The target is the YlxP-like protein from Thermosipho.

Target sequence: MPVSFLEVDIRLFGVFSLKEKRSIVKRLLNDIRKKYNVSIIEYENQNSKELMTIGISFVSLNKSSAFRTQESIIEYLERNFSVENVYKEVYD

Starting nanobody, numbered sequentially along the chain: QVQLVESGGGLVQPGRSLRLSCAASGYAVSEWLTAWYRQAPGKQRELVASINAIDLIYYADSVKGRFTISRDNGKNTVYLQMNSLKPEDTAVYYCNVGQGLYWGQGTQVTVSS

Backbone model:
């Protein structure tokens, strides 16, 4: 049973308070949870207005579906944010 | 397959308002960042505003406080409300998706006495 882990660094622009940053993070986490069956948190940089680091994990039936879901999530983030770094793993 | 059609441009006096529309097909404005750019004569195309799937919004400093970007998911359309227009806002305004991959034809905005 493949288990996927993603770590994604996103650069934020025009965010002037941590309250605003946390609202953005909350909306993103909720949006991803609606679209994908995943566990997702802000993994690092919780005190940064300029950067968020999102950790995502999920299980899949096989490696082929794991890679497809990984790429779908990454593409969605890249379509909507300035993604600076992506780390991905599959544990089988 | 992706099509972007801008409308709402025109000639207006300084201090007046215009509302631009970007009608999109071939993608969902609810799932992709959509941006407004503008190009004045003799200048490079510049980013004016953008909105993404979670309503994260960017404005260029030159328009902040005067322009408002919004979207209507039901009509698959993104808007740019332009208030307090200045002669410096005179340009062709373009809608864009895919970080320059797909562009509309543009709509002319002219601010002049």
């Amino acid at each position: 049973m493949p288990v996927s882990f993603l770590e994604v660094d996103i650069r934020l622009f025009g965010v002037f308070s941590l309250k605003e940053k946390r609202s953005i993070v909350k909306r993103l986490l909720n949006d991803i949870r609606k679209k994908y069956n995943v566990s997702i948190i802000e993994y690092e940089n919780q005190n940064s207005k300029e950067l968020m680091t999102i950790g995502i994990s999920f299980v899949s039936l096989n490696k082929s579906s794991a890679f497809r879901t990984q790429e779908s999530i990454i593409e969605y983030l890249e379509r909507n944010f300035s993604v600076e770094n992506v780390y991905k793993e599959v544990y089988d | 397959q992706v099509q972007l059609v801008e409308s709402g441009g025109g000639l207006v006096q300084p201090g007046r308002s215009l509302r631009l529309s970007c009608a999109a097909s071939g993608y969902a404005v609810s799932e992709w960042l959509t941006a407004w750019y503008r190009q004045a004569p003799g200048k490079q195309r510049e980013l004016v505003a953008s909105i993404n799937a979670i309503d994260l919004i960017y404005y260029a400093d030159s328009v902040k406080g005067r322009f408002t970007i919004s979207r209507d998911n039901g009509k698959n359309t993104v808007y740019l409300q332009m208030n307090s227009l200045k002669p410096e806002d005179t340009a062709v305004y373009y809608c864009n998706v895919g970080q320059g991959l797909y562009w509309g034809q543009g709509t002319q905005v002219t601010v002049s006495s």

All structures and effects on binding described here come from computation, and none has been measured.

## Candidate 1: L33F

The binder with L33F should bind the target far less avidly than its parent, the starting design. Leu33, in the binder's CDR1, makes a main-chain hydrogen bond with target Arg79 and another from its backbone to Asn80, against which it also rests. With phenylalanine here, the complex cannot be modelled reliably. A rigid ring may be too bulky to let the two backbones approach each other.

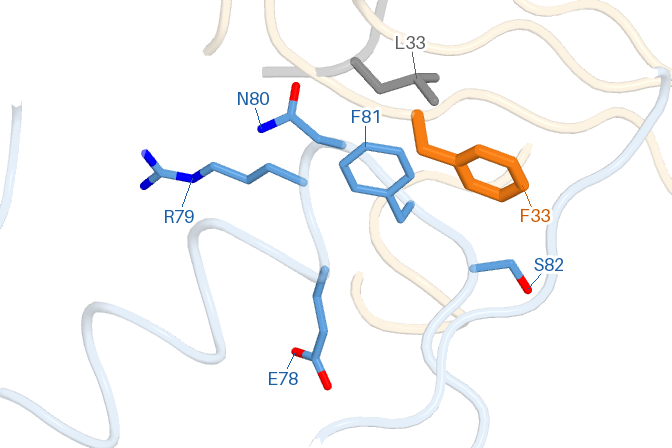
L33F beside target residues Glu78 to Ser82, with the old side chain in gray, the new one in orange and the target's residues in blue. Each close-up shows one of several predicted models, with close polar atoms joined by dashes; some don't hold up in repeat predictions, and the text doesn't count them.

## Candidate 2: E31Y+L56Y

It would seem that E31Y+L56Y leaves affinity for the target much lower. In the parent, the backbone of CDR1 residue Glu31 hydrogen-bonds to target Asn80, while Leu56 in CDR2 lies against target Ile24 and Phe81. The double mutant has no dependable placement on the target, and we cannot tell which tyrosine is responsible.

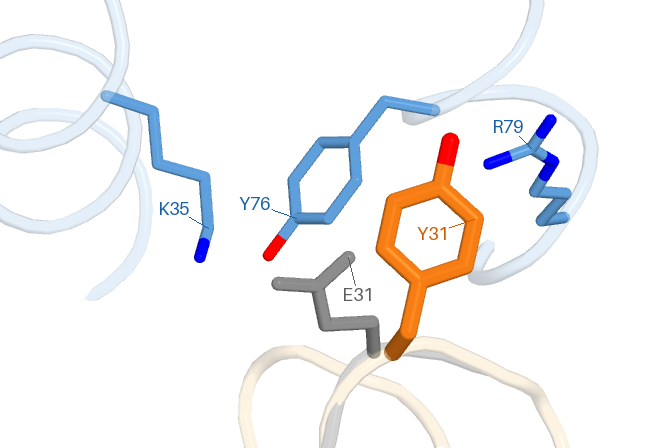
E31Y laid onto the parent's pose, near target Lys35, Tyr76 and Arg79.

## Candidate 3: L56K

The binder with L56K is predicted to underperform the parent by a wide margin, and its position on the target becomes uncertain. The binder's Leu56 covers two nonpolar target side chains, Ile24 and Phe81. Lysine brings a charge that is costly to bury, which probably makes it a poor partner for this patch.

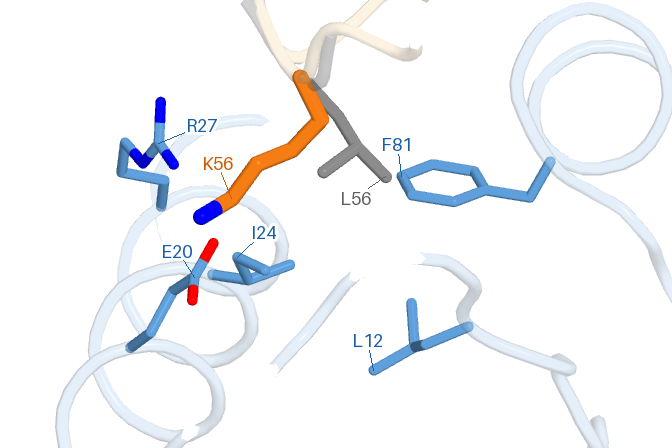
L56K laid onto the parent's pose, among target Leu12, Glu20, Ile24, Arg27 and Phe81.

## Candidate 4: N52W

N52W greatly weakens predicted binding. Asn52, in CDR2, nestles against target Asn80 and hydrogen-bonds to its backbone. Tryptophan is much larger and cannot put a polar group in the same place. No credible complex emerges, which suggests that this site depends on a small hydrogen-bonding side chain.

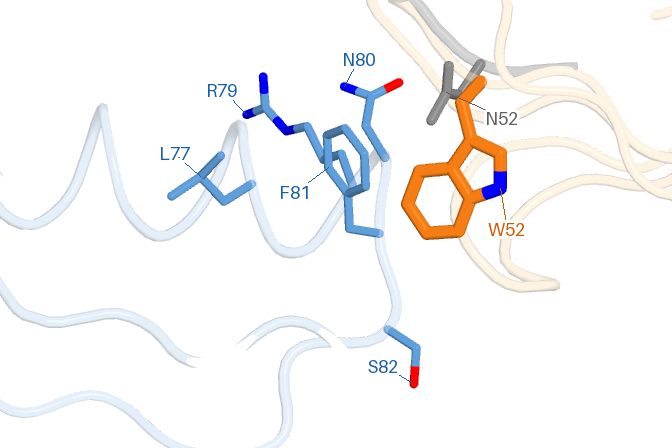
N52W laid onto the parent's pose, near target Leu77 and Arg79 to Ser82.

## Candidate 5: E31R

Should E31R be made in this parent, recognition of the target is expected to deteriorate sharply. The mutation reverses a charge in CDR1, and the model no longer settles on a binding mode. Binder Glu31 bonds to target Asn80 through its backbone, which arginine could equally supply, so the contacts do not explain the loss.

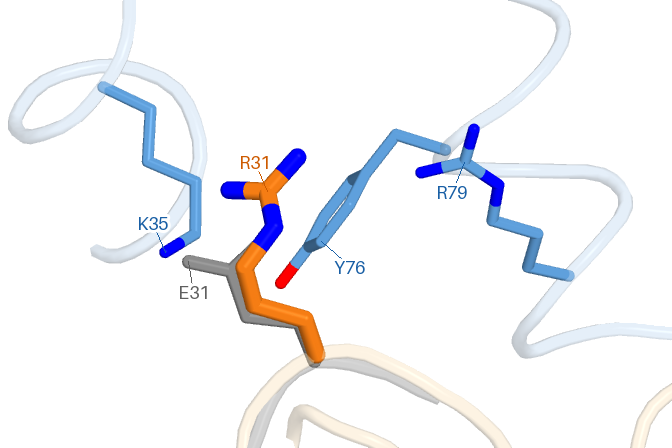
E31R laid onto the parent's pose, near target Lys35, Tyr76 and Arg79.

## Candidate 6: W32L+N52L

The binder with W32L+N52L should bind much less avidly than the parent. The mutations remove the CDR1 ring that leans on target Arg79 and the CDR2 amide that bonds to the backbone of target Asn80. Leucine offers neither a flat face nor a side-chain hydrogen bond. Either loss could be why the complex is now poorly defined.

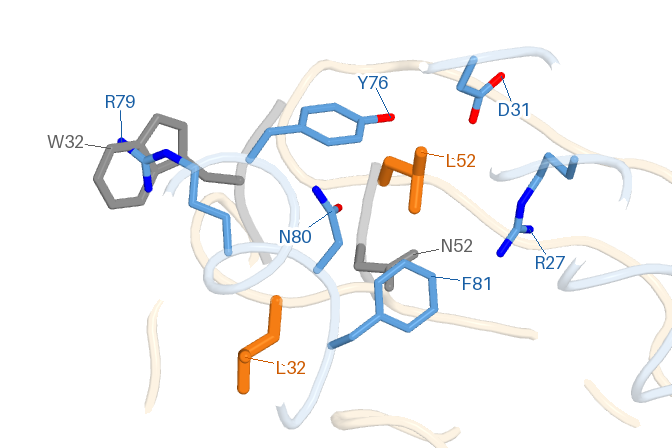
W32L+N52L with target Arg27, Asp31, Tyr76, Arg79, Asn80 and Phe81.

## Candidate 7: L33E

It would seem that L33E leaves affinity higher. Glu33 keeps both backbone hydrogen bonds, to target Arg79 and Asn80, while giving up leucine's close fit against Asn80. The gains appear in the binder's CDR3: the backbone of Gly98 now bonds to Arg79, and Gln99 and Leu101 close around the same residue.

A flexible, negatively charged side chain may suit the surroundings of this arginine, although no salt bridge from Glu33 is seen. Notice that a mutation in one loop can change the contacts of another. This candidate becomes the parent.

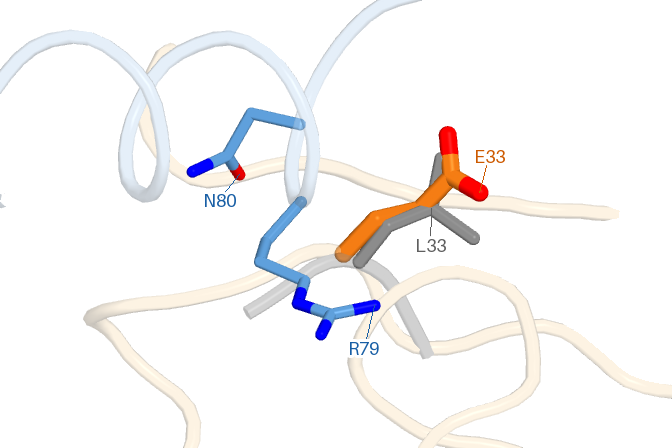
L33E next to target Arg79 and Asn80.

## Candidate 8: W32D

The binder with W32D is predicted to fall far short of the new parent, with no trustworthy bound arrangement. A negative charge near target Arg79 might look attractive, but the binder's Trp32 offers that residue a broad aromatic surface. Aspartate is short, and its charge apparently cannot make up for the missing ring.

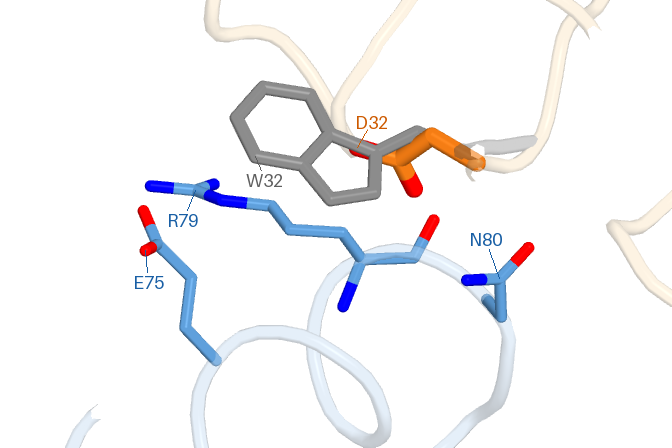
W32D laid onto the parent's pose, near target Glu75, Arg79 and Asn80.

## Candidate 9: Q99R

Q99R improves predicted binding. In the parent, CDR3 residue Gln99 touches target Arg79 and hydrogen-bonds to the backbone of Phe81. Arginine preserves both interactions and lies along the whole target stretch of Arg79, Asn80, Phe81 and Ser82. The likely advantage is reach, since a longer side chain can cover more surface while still donating a hydrogen bond. The parent now carries L33E+Q99R.

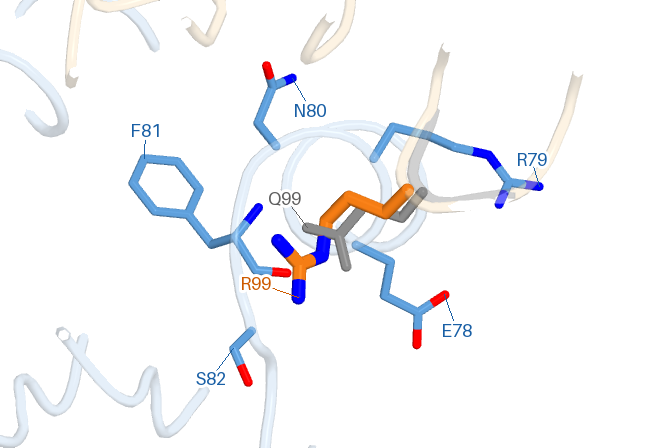
Q99R alongside target residues Glu78 to Ser82.

## Candidate 10: W32Y

Should W32Y be made, recognition of the target is expected to continue essentially unaltered. Tyr32 rests against target Arg79 as tryptophan does, and the binder's Glu31 gains a salt bridge to target Lys35 without a clear net benefit. Set beside the aspartate result, this suggests that what matters at position 32 is an aromatic face. The parent keeps Trp32.

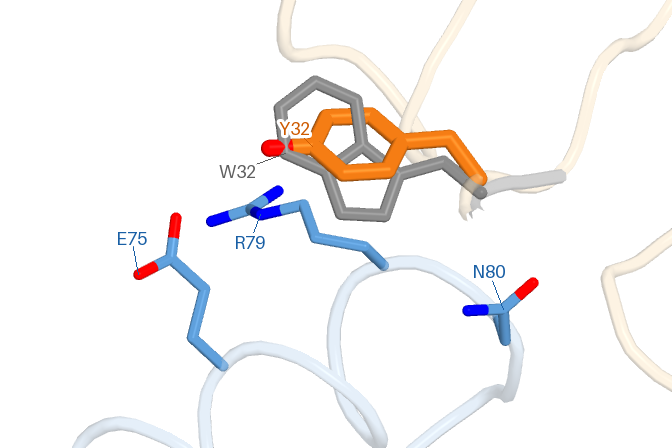
W32Y with target Glu75, Arg79 and Asn80.

## Candidate 11: R99N

The binder with R99N should bind far less avidly than the parent. Where Arg99 spans target Arg79 to Ser82 and bonds to the Phe81 backbone, Asn99 makes no consistent contact at all. Asparagine has the same amide as the original glutamine but is one carbon shorter, so polarity without length appears to be insufficient.

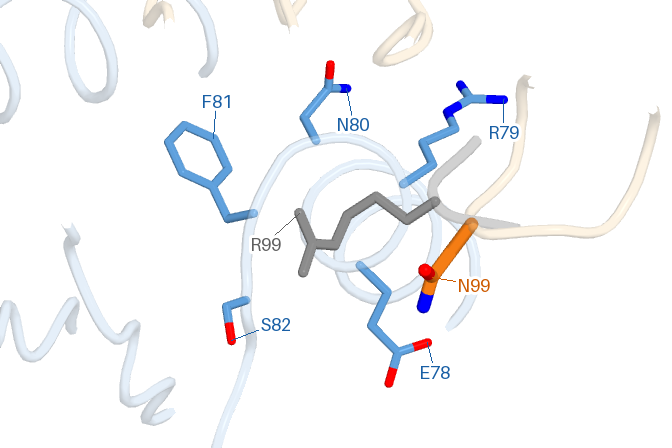
R99N near target residues Glu78 to Ser82.

## Candidate 12: R99A+L101V

It would seem that R99A+L101V leaves affinity much lower. Both CDR3 side chains are shortened, and neither keeps a lasting hold on the target. Position 99 loses its contacts from target Arg79 to Ser82, and position 101 no longer reaches Arg79. A new salt bridge from binder Glu31 to Arg79 does not compensate. The result fits a need for length at 99, but leaves the separate cost of L101V unknown.

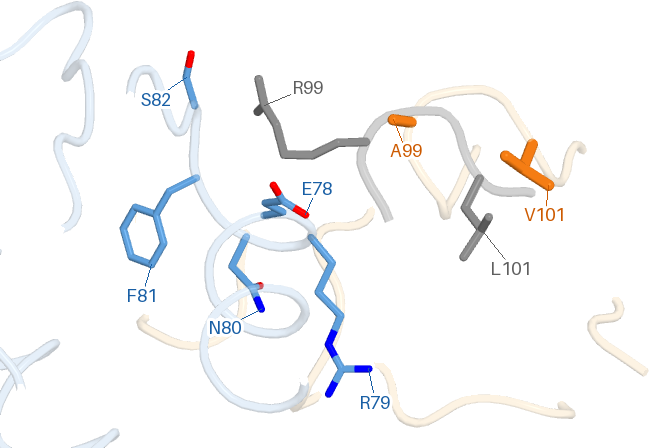
R99A+L101V near target residues Glu78 to Ser82.

## Candidate 13: E31R+L56Y

The binder with E31R+L56Y is predicted to outbind the parent. Arg31 simply retains the backbone bond to target Asn80. At position 56, the parent's leucine touches only target Ile24, whereas tyrosine meets Leu12, Ile24 and Phe81 and hydrogen-bonds to the backbone of Phe13. Elsewhere, binder Trp32 gains contact with target Glu75, and binder Ile54 with target Ile24.

Tyrosine plausibly suits a nonpolar patch edged by exposed backbone, but neither mutation is tested alone in this parent, so the credit belongs to the pair. Both appeared in poorer candidates before L33E and Q99R were present, suggesting that their effects depend on context. This candidate becomes the parent.

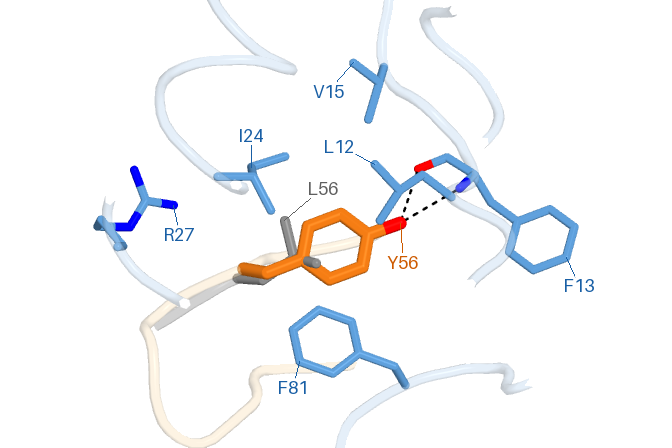
L56Y among target Leu12, Phe13, Val15, Ile24, Arg27 and Phe81.

## Candidate 14: A53G+D55P

A53G+D55P severely weakens predicted binding and leaves the docking uncertain. In CDR2, Ala53 touches target Tyr76 and bonds through its backbone to target Asn80, while Asp55 only grazes target Arg27. Glycine removes a methyl group and loosens the chain, and proline restricts it. Either could distort this loop, even from a position with little direct contact.

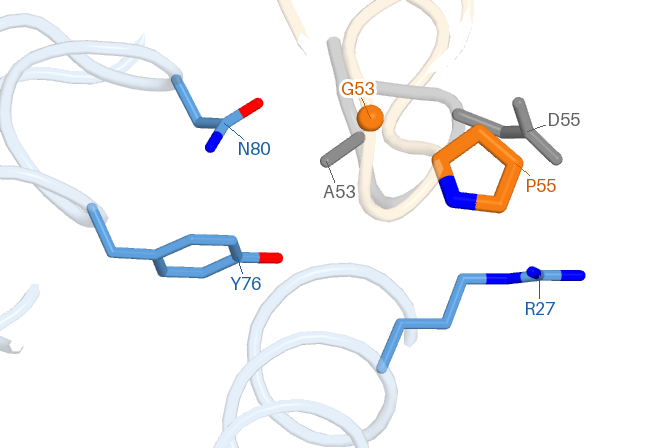
A53G+D55P with target Arg27, Tyr76 and Asn80.

## Candidate 15: E33F+R99Q

Should E33F+R99Q be made, predicted recognition will deteriorate greatly. No convincing complex remains once binder Glu33, which bonds to target Arg79 and Asn80, becomes aromatic and Arg99 reverts to the shorter glutamine. Both changes are suspect, since phenylalanine at 33 fared badly in the starting design and glutamine at 99 did less well than arginine.

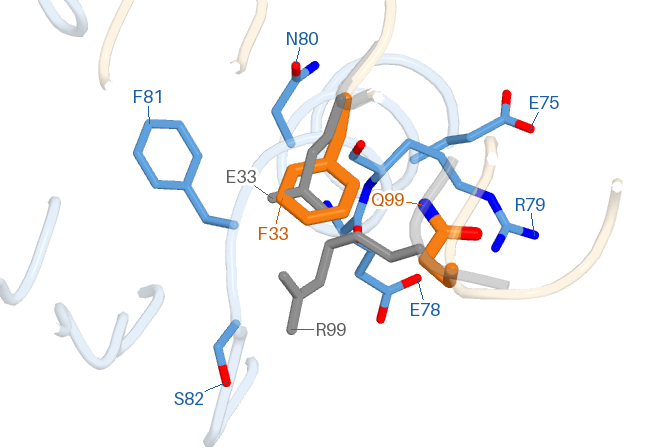
E33F+R99Q laid onto the parent's pose, near target Glu75 and Glu78 to Ser82.

## Candidate 16: N52Q

The binder with N52Q should bind much less avidly than the parent. Glutamine keeps the amide with which binder Asn52 bonds to the backbone of target Asn80, adding just one methylene group, yet the complex can no longer be placed with confidence. Together with the tryptophan result, this points to a tight site where the amide must sit at the proper distance.

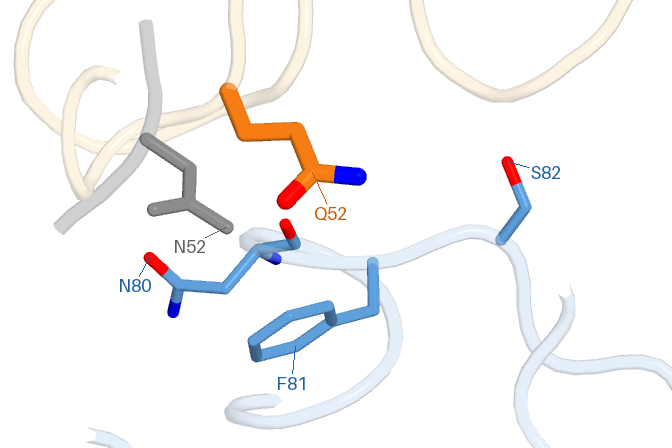
N52Q beside target Asn80, Phe81 and Ser82.

## Candidate 17: W32L+E33P

It would seem that W32L+E33P leaves affinity far lower. Binder Trp32 contacts target Glu75 and Arg79, but leucine only brushes Arg79. Pro33 touches Arg79 yet loses the backbone bonds to it and to Asn80, as may be expected of a rigid residue with no backbone NH.

The disruption spreads: binder Arg31 and Arg99 both let go of target Asn80, and binder Ile54 leaves target Ile24. We cannot divide the loss between the two mutations.

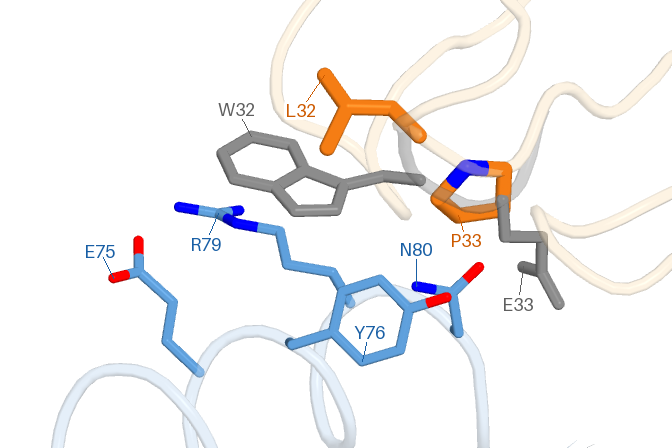
W32L+E33P with target Glu75, Tyr76, Arg79 and Asn80.

## Candidate 18: I54F+Y58M

The binder with I54F+Y58M is predicted to underperform the parent. In CDR2, Ile54 fits among target Ile24, Arg27, Leu28, Asp31 and Phe81, with a backbone bond to Arg27. Phenylalanine keeps most of this, exchanging Ile24 for Tyr76 and Asn80. Met58 touches target Phe13, as tyrosine does.

Binder Tyr56 gains target Val15, but binder Trp32 loses target Glu75 and binder Ala53 loses target Tyr76. The larger ring may displace its neighbours, though methionine could also be a poorer partner for Phe13.

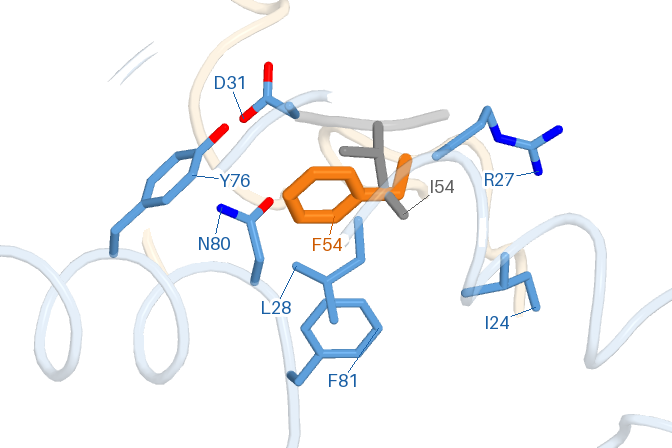
I54F among target Ile24, Arg27, Leu28, Asp31, Tyr76, Asn80 and Phe81.

## Candidate 19: R99Y

R99Y greatly weakens predicted binding, and no reliable complex is found. Tyrosine is large and can donate a hydrogen bond, but its stiff ring probably cannot follow the path of binder Arg99 along target Arg79 to Ser82. Flexibility seems to matter here as well as length.

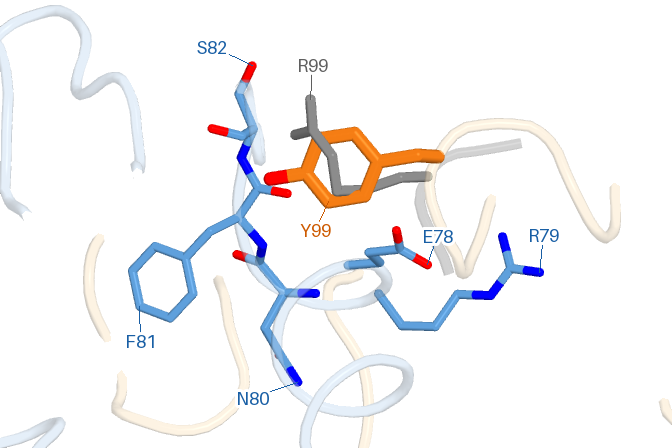
R99Y laid onto the parent's pose, near target residues Glu78 to Ser82.

## The final design and the target's preferences

The best design is candidate 13, which carries E31R+L33E+L56Y+Q99R. Its interface is modelled with confidence, and it is predicted to bind far better than the starting nanobody.

Final sequence: QVQLVESGGGLVQPGRSLRLSCAASGYAVSRWETAWYRQAPGKQRELVASINAIDYIYYADSVKGRFTISRDNGKNTVYLQMNSLKPEDTAVYYCNVGRGLYWGQGTQVTVSS

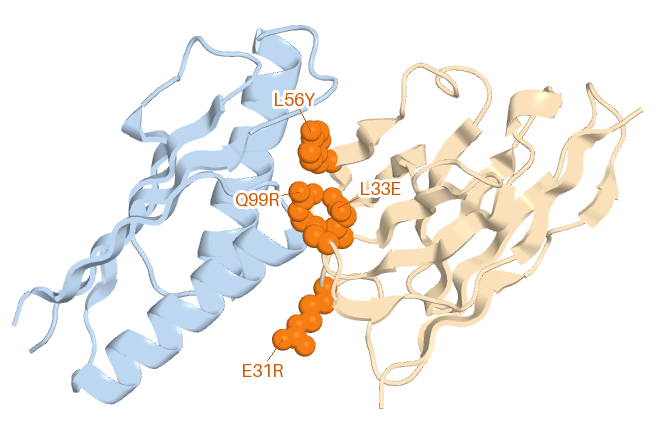
The final complex, with the target in pale blue, the binder in pale orange and the side chains that differ from the start as orange spheres.

The predictions favor a binder that grips the target's Arg79 to Ser82 segment with all three CDRs. Much of this grip comes from backbone hydrogen bonds, made by binder residues 31, 33, 53 and 98. Around them, the preferred side chains are an aromatic ring at 32, glutamate at 33, a compact asparagine at 52 and a long, flexible arginine at 99, with Leu101 retained against target Arg79.

The predictions also favor covering the neighbouring, largely nonpolar target surface of Leu12, Phe13, Ile24, Leu28 and Phe81 with binder Ile54, Tyr56 and Tyr58. Tyr56 is supported only together with Arg31, in a binder that already has Glu33 and Arg99.

They disfavor aspartate at binder position 32, phenylalanine at 33, larger residues at 52, lysine at 56, and short or rigid side chains at 99. On the evidence of paired mutations, it is also prudent to avoid leucine at 32, extra bulk at 54, and new prolines or glycines where CDR1 and CDR2 present their backbones to the target.